A binder for the pentacotripeptide-repeat region of a durum wheat PRORP domain-containing protein faced a problem of mixed chemistry. The helices at this site presented nonpolar side chains, from small alanines to leucine, methionine and phenylalanine, among lysines, acids and neutral polar groups. A partner had to cover the greasy surface without stranding polar groups away from water or hydrogen bonds.

The target sequence: MNVKFDITIVNIIIGAFYRVERNQEAKDLFAAIPANGLVPNVVTYTIMMTNLIKEGSVEEADNLFLSMEKSGCTANSCLLNHIIRRLLEKGEIVKAGNYMSKVDAKSYSLEAKTVSQLISLFSRKGKYREHIKLLPTKYQFLEEAATVE

The starting binder, a nanobody: QVQLQESGGGLVQAGGSLRLSCAASGRTISKLSMGWFRQAPGKEREFVATVFGSFGSIVYADFVKGRFTLSRDNAKNMVYLQMNSLKPEDTAVYYCGADEGGFFGNNEKLVDYWGQGTQVTVSS

The two are predicted to dock like this:
């Protein structure tokens, strides 16, 4: 190999494999990171977890989150918001709520995109309005937030 | 609760082959990261090979150089290490390890469960 790879380049390549639906190759590259003298960072985990959720591998994304924190890589606001949005897209309301509680526990905020998605899904005309009780209590006001429109 | 038991170790001449087996009980292995580490006398335990959980990706240490092959049989709940072209330097206790978190890598500190080990001795 003529070019020295760093974790930023590896993250780009993992993302590229997923964009062209070569999911196994993305997974193989992720698994090889430590053996190549590199350490996955929060961006690496964000790419992996969001794509696992997109492919329906939600339990594997949860397991990877736990492994990330066990390894000493701490979730940031960007990762948590990306994961919440992907889980909501898949209808994983309870799991999305669990990650929303992690946002609160770390004193982070939901991003505007995430709030907009919640309002869209849980308002009176929202796809999941009847499931709003599955969210953490502090977010259950969202049913009322869209009535003006 | 995962329990691991290695077998297949023994004495072999240089250039020979052995197949190590790791039987898992208590949980299906298809979602575990599982692999092999080894420890020679007076040395630190070192990574040999892992299969990464549900991804199925396999990673080998550099010293393996194609001589060892890791495989998994989900129906039998077994992980195997086929060891060919053995050298005296391969003499060690080989340990099976497993991790529930789905990220195993080469980091033994992330291993949740260890087997008791099986001795491999390669004579010159």
């Amino acid at each position: 190999m003529n070019v020295k790879f760093d974790i930023t380049i590896v993250n780009i390549i993992i993302g590229a494999f997923y964009r062209v639906e070569r999911n196994q190759e993305a997974k193989d590259l992720f698994a090889a990171i430590p053996a190549n003298g590199l350490v996955p960072n929060v961006v690496t985990y964000t790419i992996m977890m969001t794509n696992l959720i997109k492919e329906g591998s939600v339990e594997e994304a949860d397991n990877l989150f736990l492994s990330m924190e066990k390894s000493g890589c701490t979730a940031n606001s960007c990762l948590l918001n990306h994961i919440i949005r992907r889980l909501l897209e898949k209808g994983e309301i309870v799991k999305a709520g669990n990650y929303m509680s992690k946002v609160d526990a770390k004193s982070y905020s939901l991003e505007a995109k995430t709030v907009s998605q919640l309002i869209s899904l849980f308002s009176r005309k929202g796809k999941y309005r009847e499931h709003i009780k599955l969210l953490p209590t502090k977010y259950q006001f969202l049913e009322e937030a869209a009535t003006v429109e | 609760q995962v329990q691991l038991q290695e077998s297949g170790g023994g004495l072999v001449q240089a250039g020979g082959s052995l197949r190590l087996s790791c039987a898992a009980s208590g949980r299906t292995i298809s979602k575990l990261s599982m692999g092999w580490f080894r420890q020679a006398p007076g040395k630190e335990r070192e990574f040999v090979a892992t299969v990464f959980g549900s991804f199925g990706s396999i990673v080998y240490a550099d010293f393996v150089k194609g001589r060892f092959t890791l495989s998994r049989d989900n129906a039998k709940n077994m992980v195997y290490l086929q060891m060919n072209s053995l050298k005296p330097e391969d003499t060690a206790v080989y340990y099976c390890g497993a991790d529930e978190g789905g990220f195993f890598g080469n980091n033994e500190k992330l291993v949740d469960y260890w087997g008791q080990g099986t001795q491999v001795t390669v004579s010159s």

Residues were numbered sequentially along each chain, not by an antibody convention. All structures were computed rather than measured, so every effect on binding is a prediction.

At the start, the binder's CDR2 loop laid Phe55 against target Lys27, Phe30, Met48 and Leu52, flanked by serines bonded to acidic side chains. Its CDR3 loop placed Phe103 against target Phe30, Pro34 and Pro40, and met target Lys70 with Asp99, Leu110 and Asp112. Each mutant was made from, and compared with, the best design so far, called the incumbent.

## Mutant 1: F104M

The CDR3 change F104M was predicted to be advantageous, and this mutant became the incumbent. Neither phenylalanine nor the more flexible methionine made steady contact with the target. The difference appeared next door, where binder Phe103 left target Phe30 and Pro34, lost its backbone hydrogen bond to Ser67, and settled against Asn63 and Leu64. The benefit may therefore have been indirect, arising from a resettling of the loop.

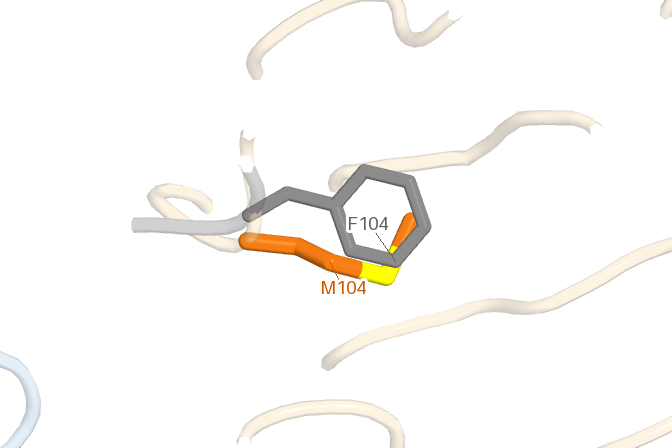
F104M, with the old side chain gray and the new one orange; target residues, blue in other close-ups, were too distant to draw. These views use one predicted model apiece and draw its polar contacts as dashes; only those that persist from model to model count as bonds in the text.

## Mutant 2: F55P and S57Y

Combining F55P and S57Y in CDR2 left the nanobody far less likely to bind, by the model. Binder Phe55 had covered target Lys27, Met48 and Leu52 and made a backbone hydrogen bond to Gln24, while binder Ser57 had bonded to target Asp28. The mutant could not be placed reliably. Proline removed an aromatic ring and constrained the backbone, and tyrosine added bulk, but this pairing could not separate their effects.

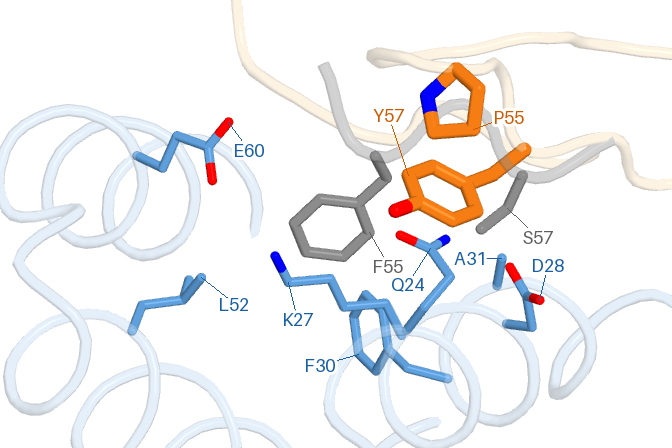
F55P and S57Y laid onto the incumbent's pose, with target Gln24, Lys27, Asp28, Phe30 and Leu52.

## Mutant 3: F103W and L110Y

The CDR3 changes F103W and L110Y were together predicted to be severely damaging. Binder Trp103 lay against target Phe30 and Pro34, abandoning the phenylalanine's contacts with Asn63, Leu64 and Ser67. Where binder Leu110 had rested on target Lys70, tyrosine made a backbone hydrogen bond to that lysine, leaned on Ser71 and bonded to its backbone. Binder Gly101 also gained a backbone hydrogen bond to target Ser67. The added polar contacts apparently did not repay the lost packing.

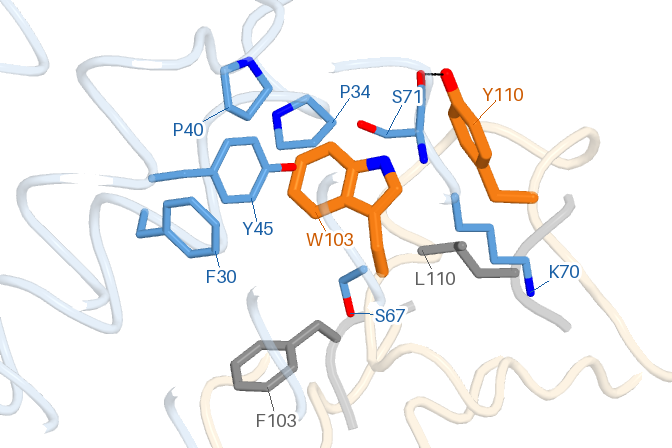
F103W and L110Y, with target Phe30, Pro34, Ser67, Lys70 and Ser71.

## Mutant 4: S57Y

On its own, S57Y made binding far less likely, by the model. The small hydroxyl side chain of binder Ser57 had sat against target Asp28 and hydrogen-bonded to it; with tyrosine, no dependable complex emerged. Tyrosine also offered a hydroxyl, but at the end of a large ring, probably too far out to preserve that geometry. This change sufficed for a loss like that of mutant 2, leaving the effect of F55P unknown.

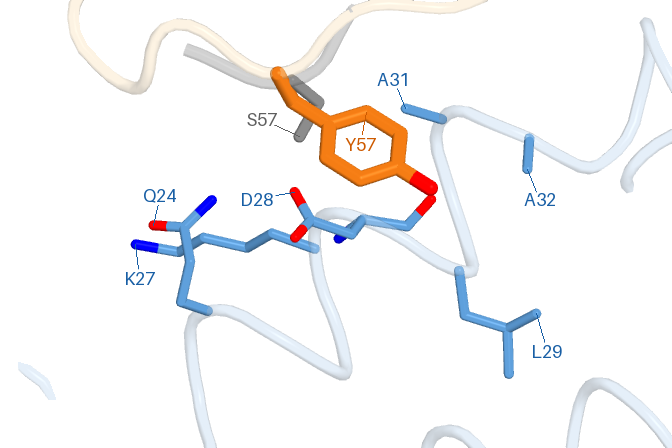
S57Y laid onto the incumbent's pose, near target Gln24, Lys27, Asp28 and Ala31.

## Mutant 5: F103Y

F103Y in CDR3 was predicted to be damaging. The tyrosine met the same target residues as phenylalanine, Asn63, Leu64 and Ser67, and binder Leu110 added contact with target Ser71. These contacts did not explain the decline, although partly burying a hydroxyl without a bonding partner may have carried a cost.

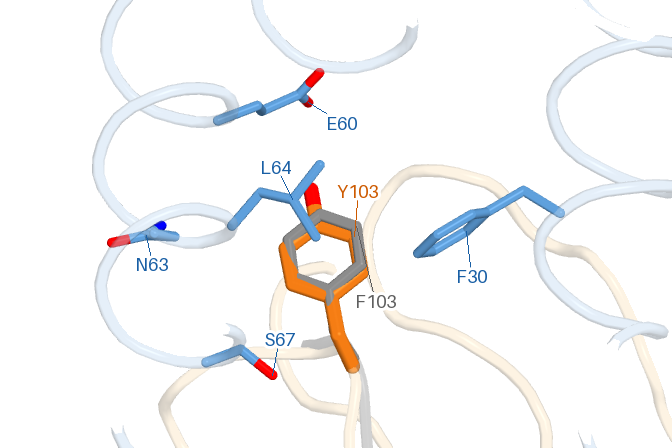
F103Y, with target Phe30, Glu60, Asn63, Leu64 and Ser67.

## Mutant 6: L110Y

With L110Y alone, the nanobody was far less likely to bind, by the model. Binder Leu110 had lain against target Lys70, whose long hydrocarbon stem could suit an aliphatic neighbor. The mutant had no well-defined position on the target, so the hydrogen bonds seen in mutant 3 were poor evidence that tyrosine suited this site.

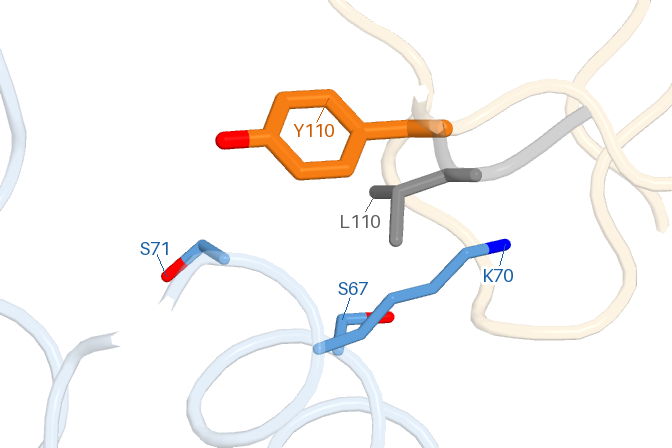
L110Y beside target Ser67, Lys70 and Ser71.

## Mutant 7: V59F and N106E

Severe damage was predicted for V59F in CDR2 together with N106E in CDR3. Binder Val59 had touched target Ala31, and binder Asn106 had touched target Pro34, but the mutant gave no trustworthy arrangement for comparison. A phenyl ring may have crowded the alanine, or a carboxylate may have been ill suited to the nonpolar proline. Neither change was tested alone.

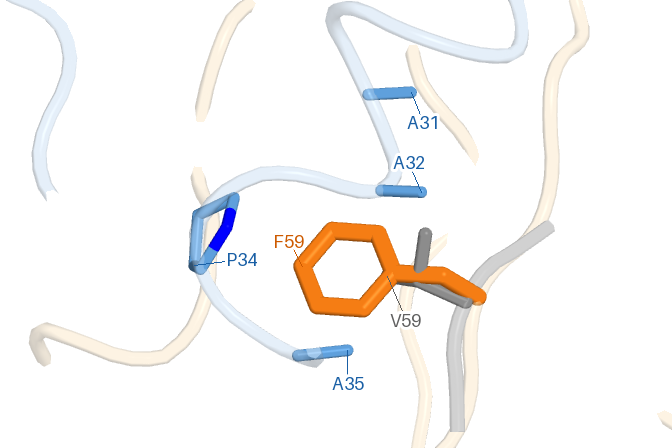
V59F, with target Ala31, Ala32, Pro34 and Ala35.

## Mutant 8: L110W

L110W was predicted to be strongly damaging. Leucine's contact with target Lys70 gave way to an uncertain placement of the whole binder. Taken with L110Y, this suggested that this part of CDR3 accommodated a branched aliphatic side chain more readily than a large, rigid aromatic one.

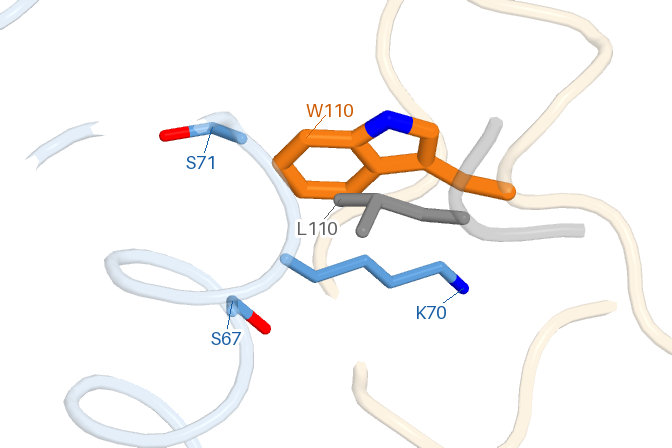
L110W beside target Ser67, Lys70 and Ser71.

## Mutant 9: G101L and D112S

The CDR3 pair G101L and D112S made the nanobody more likely to bind, by the model, and both joined F104M in the incumbent. Binder Gly101 had only grazed target Asn63, whereas leucine spread across Asn63, Leu66 and Ser67. Meanwhile, the salt bridge from binder Asp112 to target Lys70 dwindled to a faint contact from serine. New packing plausibly outweighed an ion pair for which water competed, although neither change could be credited separately.

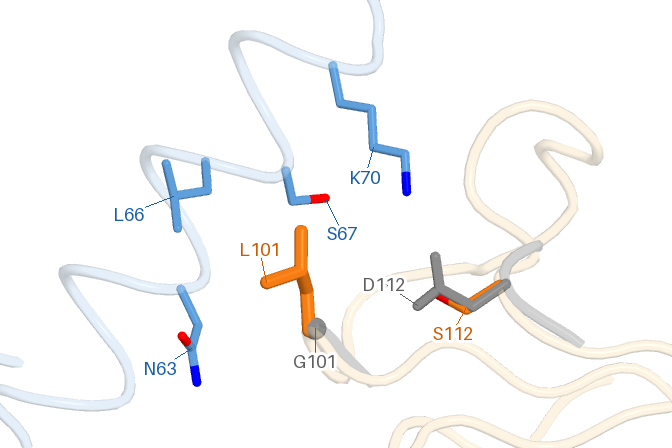
G101L and D112S, with target Asn63, Leu66, Ser67 and Lys70.

## Mutant 10: N107G

The prediction for N107G in CDR3 was one of severe damage. Binder Asn107 had merely brushed target Ser71, and glycine made no lasting contact. Elsewhere, binder Leu101 lost target Asn63, and binder Phe103 moved from target Asn63 and Leu64 to Phe30 and Pro34. A salt bridge regained between binder Asp99 and target Lys70 did not compensate. Glycine's backbone freedom may have loosened the loop shape that presented the nonpolar side chains.

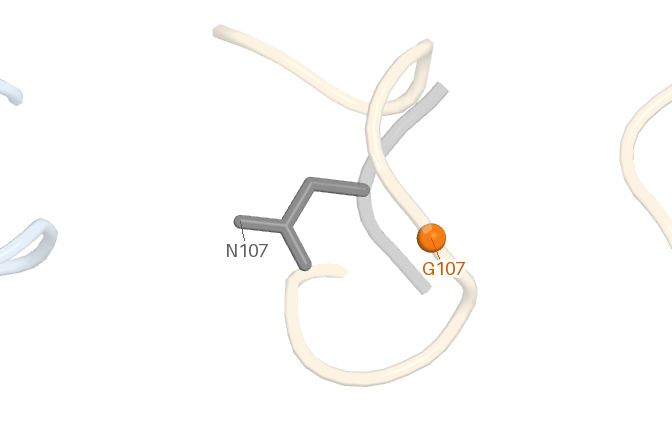
N107G, with the earlier binder laid onto the new pose and no target residue near enough to draw.

## Mutant 11: S54H

S54H in CDR2 was predicted to be tolerated, with no clear gain, so the incumbent kept its serine. Both side chains rested against target Glu60. The position apparently had room for a larger polar group, but the imidazole found no additional partner.

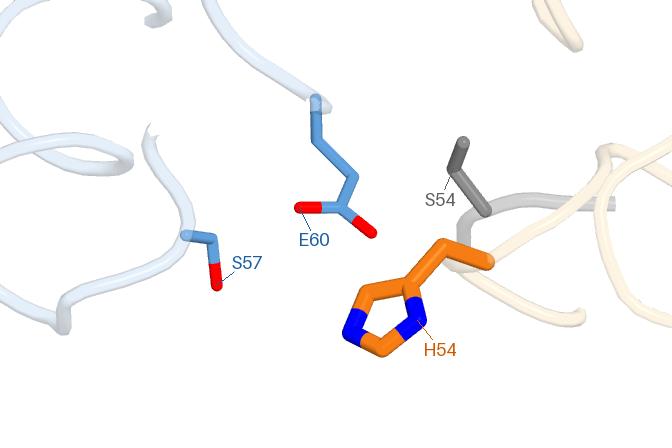
S54H, with the target's Ser57 and Glu60.

## Mutant 12: F55L

By the model, the CDR2 change F55L left the nanobody far less likely to bind. Binder Phe55 had engaged target Lys27, Phe30, Met48 and Leu52, with a backbone hydrogen bond to Gln24; the leucine mutant found no convincing fit. Since leucine was also hydrophobic, this patch probably required the reach and flat face of the ring.

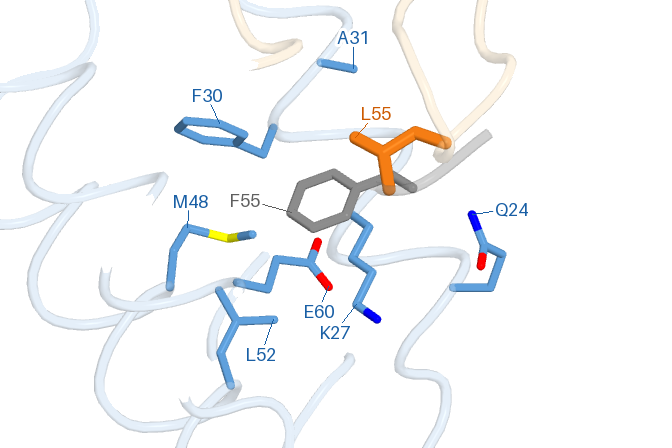
F55L among target Gln24, Lys27, Phe30, Met48 and Leu52.

## Mutant 13: S33G

S33G in CDR1 was predicted to be advantageous and was carried into the incumbent. Neither serine nor glycine touched the target consistently, so contacts offered no explanation. Removing the side chain might have eased the packing of neighboring loops.

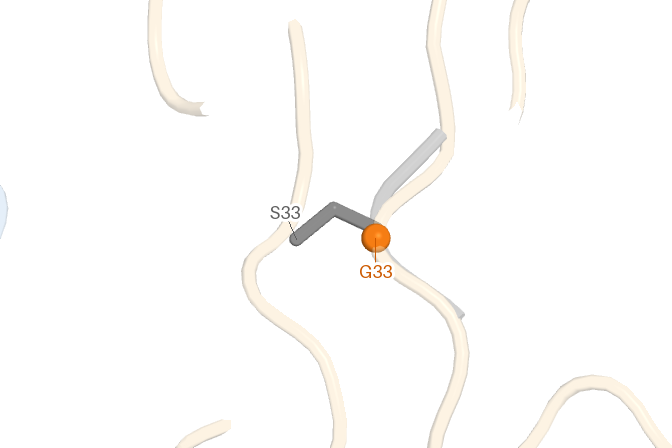
S33G, with no target residue near enough to draw.

## Mutant 14: F52M and N106W

A mutant carrying F52M in CDR2 and N106W in CDR3 was far less likely to bind, by the model. Binder Phe52 had covered target Ala31, while binder Asn106 had only skirted target Pro34 and Ala35. No reliable complex showed where their replacements went. Either the lost ring or the added bulk of tryptophan could have been responsible.

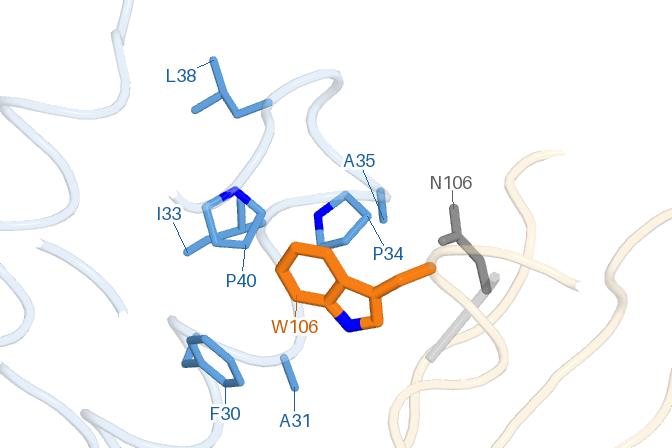
N106W laid onto the incumbent's pose, near target Phe30, Pro34, Ala35 and Pro40.

## Mutant 15: F52A

F52A was predicted to be damaging. Alanine lost the contact that binder Phe52 had made with target Ala31, and closer packing of binder Asn106 against target Pro34 did not make up for it. A methyl group was presumably too short to reach so small a partner.

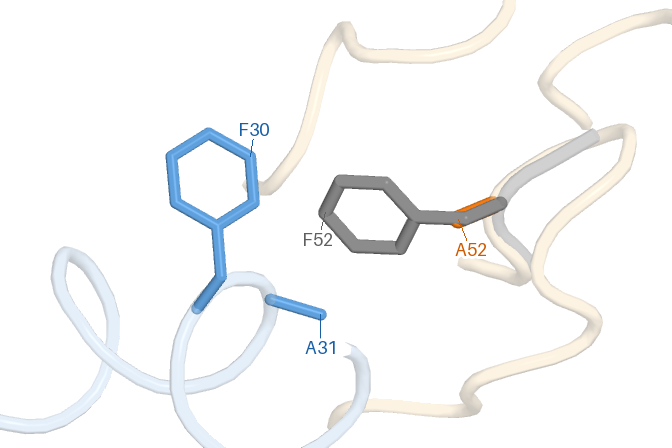
F52A, with target Phe30 and Ala31.

## The resulting design

The best design overall was mutant 13, which carried S33G, G101L, F104M and D112S. By the model, it was far more likely to bind than the starting nanobody, and its interface was predicted with confidence.

Its sequence: QVQLQESGGGLVQAGGSLRLSCAASGRTISKLGMGWFRQAPGKEREFVATVFGSFGSIVYADFVKGRFTLSRDNAKNMVYLQMNSLKPEDTAVYYCGADELGFMGNNEKLVSYWGQGTQVTVSS

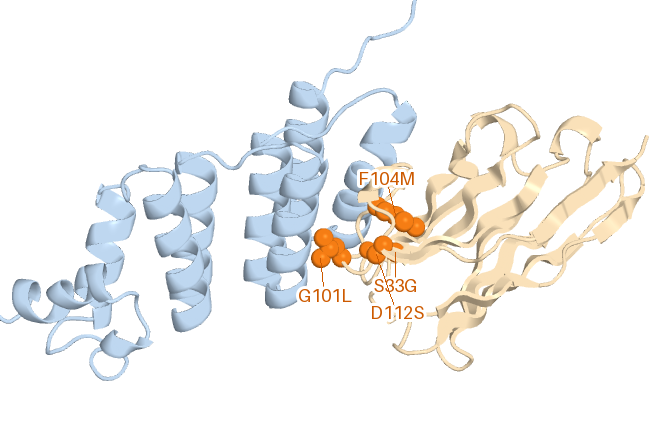
The final complex, with the target pale blue, the binder pale orange and the side chains that differed from the start as orange spheres.

In CDR2, the predictions favored an aromatic Phe55 against target Lys27, Phe30, Met48 and Leu52, with binder Phe52 and Val59 covering target Ala31. They favored a small hydrogen-bonding residue at binder position 57 for target Asp28, while position 54 accepted serine or histidine beside target Glu60. In CDR3, they favored nonpolar packing along the target helix: Leu101 on Asn63, Leu66 and Ser67, Phe103 on Asn63, Leu64 and Ser67, and Leu110 on Lys70. Salt bridges to that lysine appeared dispensable with Leu101 present. Binder Gly33, Met104 and Asn107 were preferred despite little or no target contact.

The predictions disfavored shrinking the binder's Phe52 or Phe55, placing large aromatics at positions 57 or 110, adding a hydroxyl to Phe103, and putting glycine at position 107. Where extra hydrogen bonds or a salt bridge came at the expense of packing on target Asn63 and Leu64, they favored keeping the packing.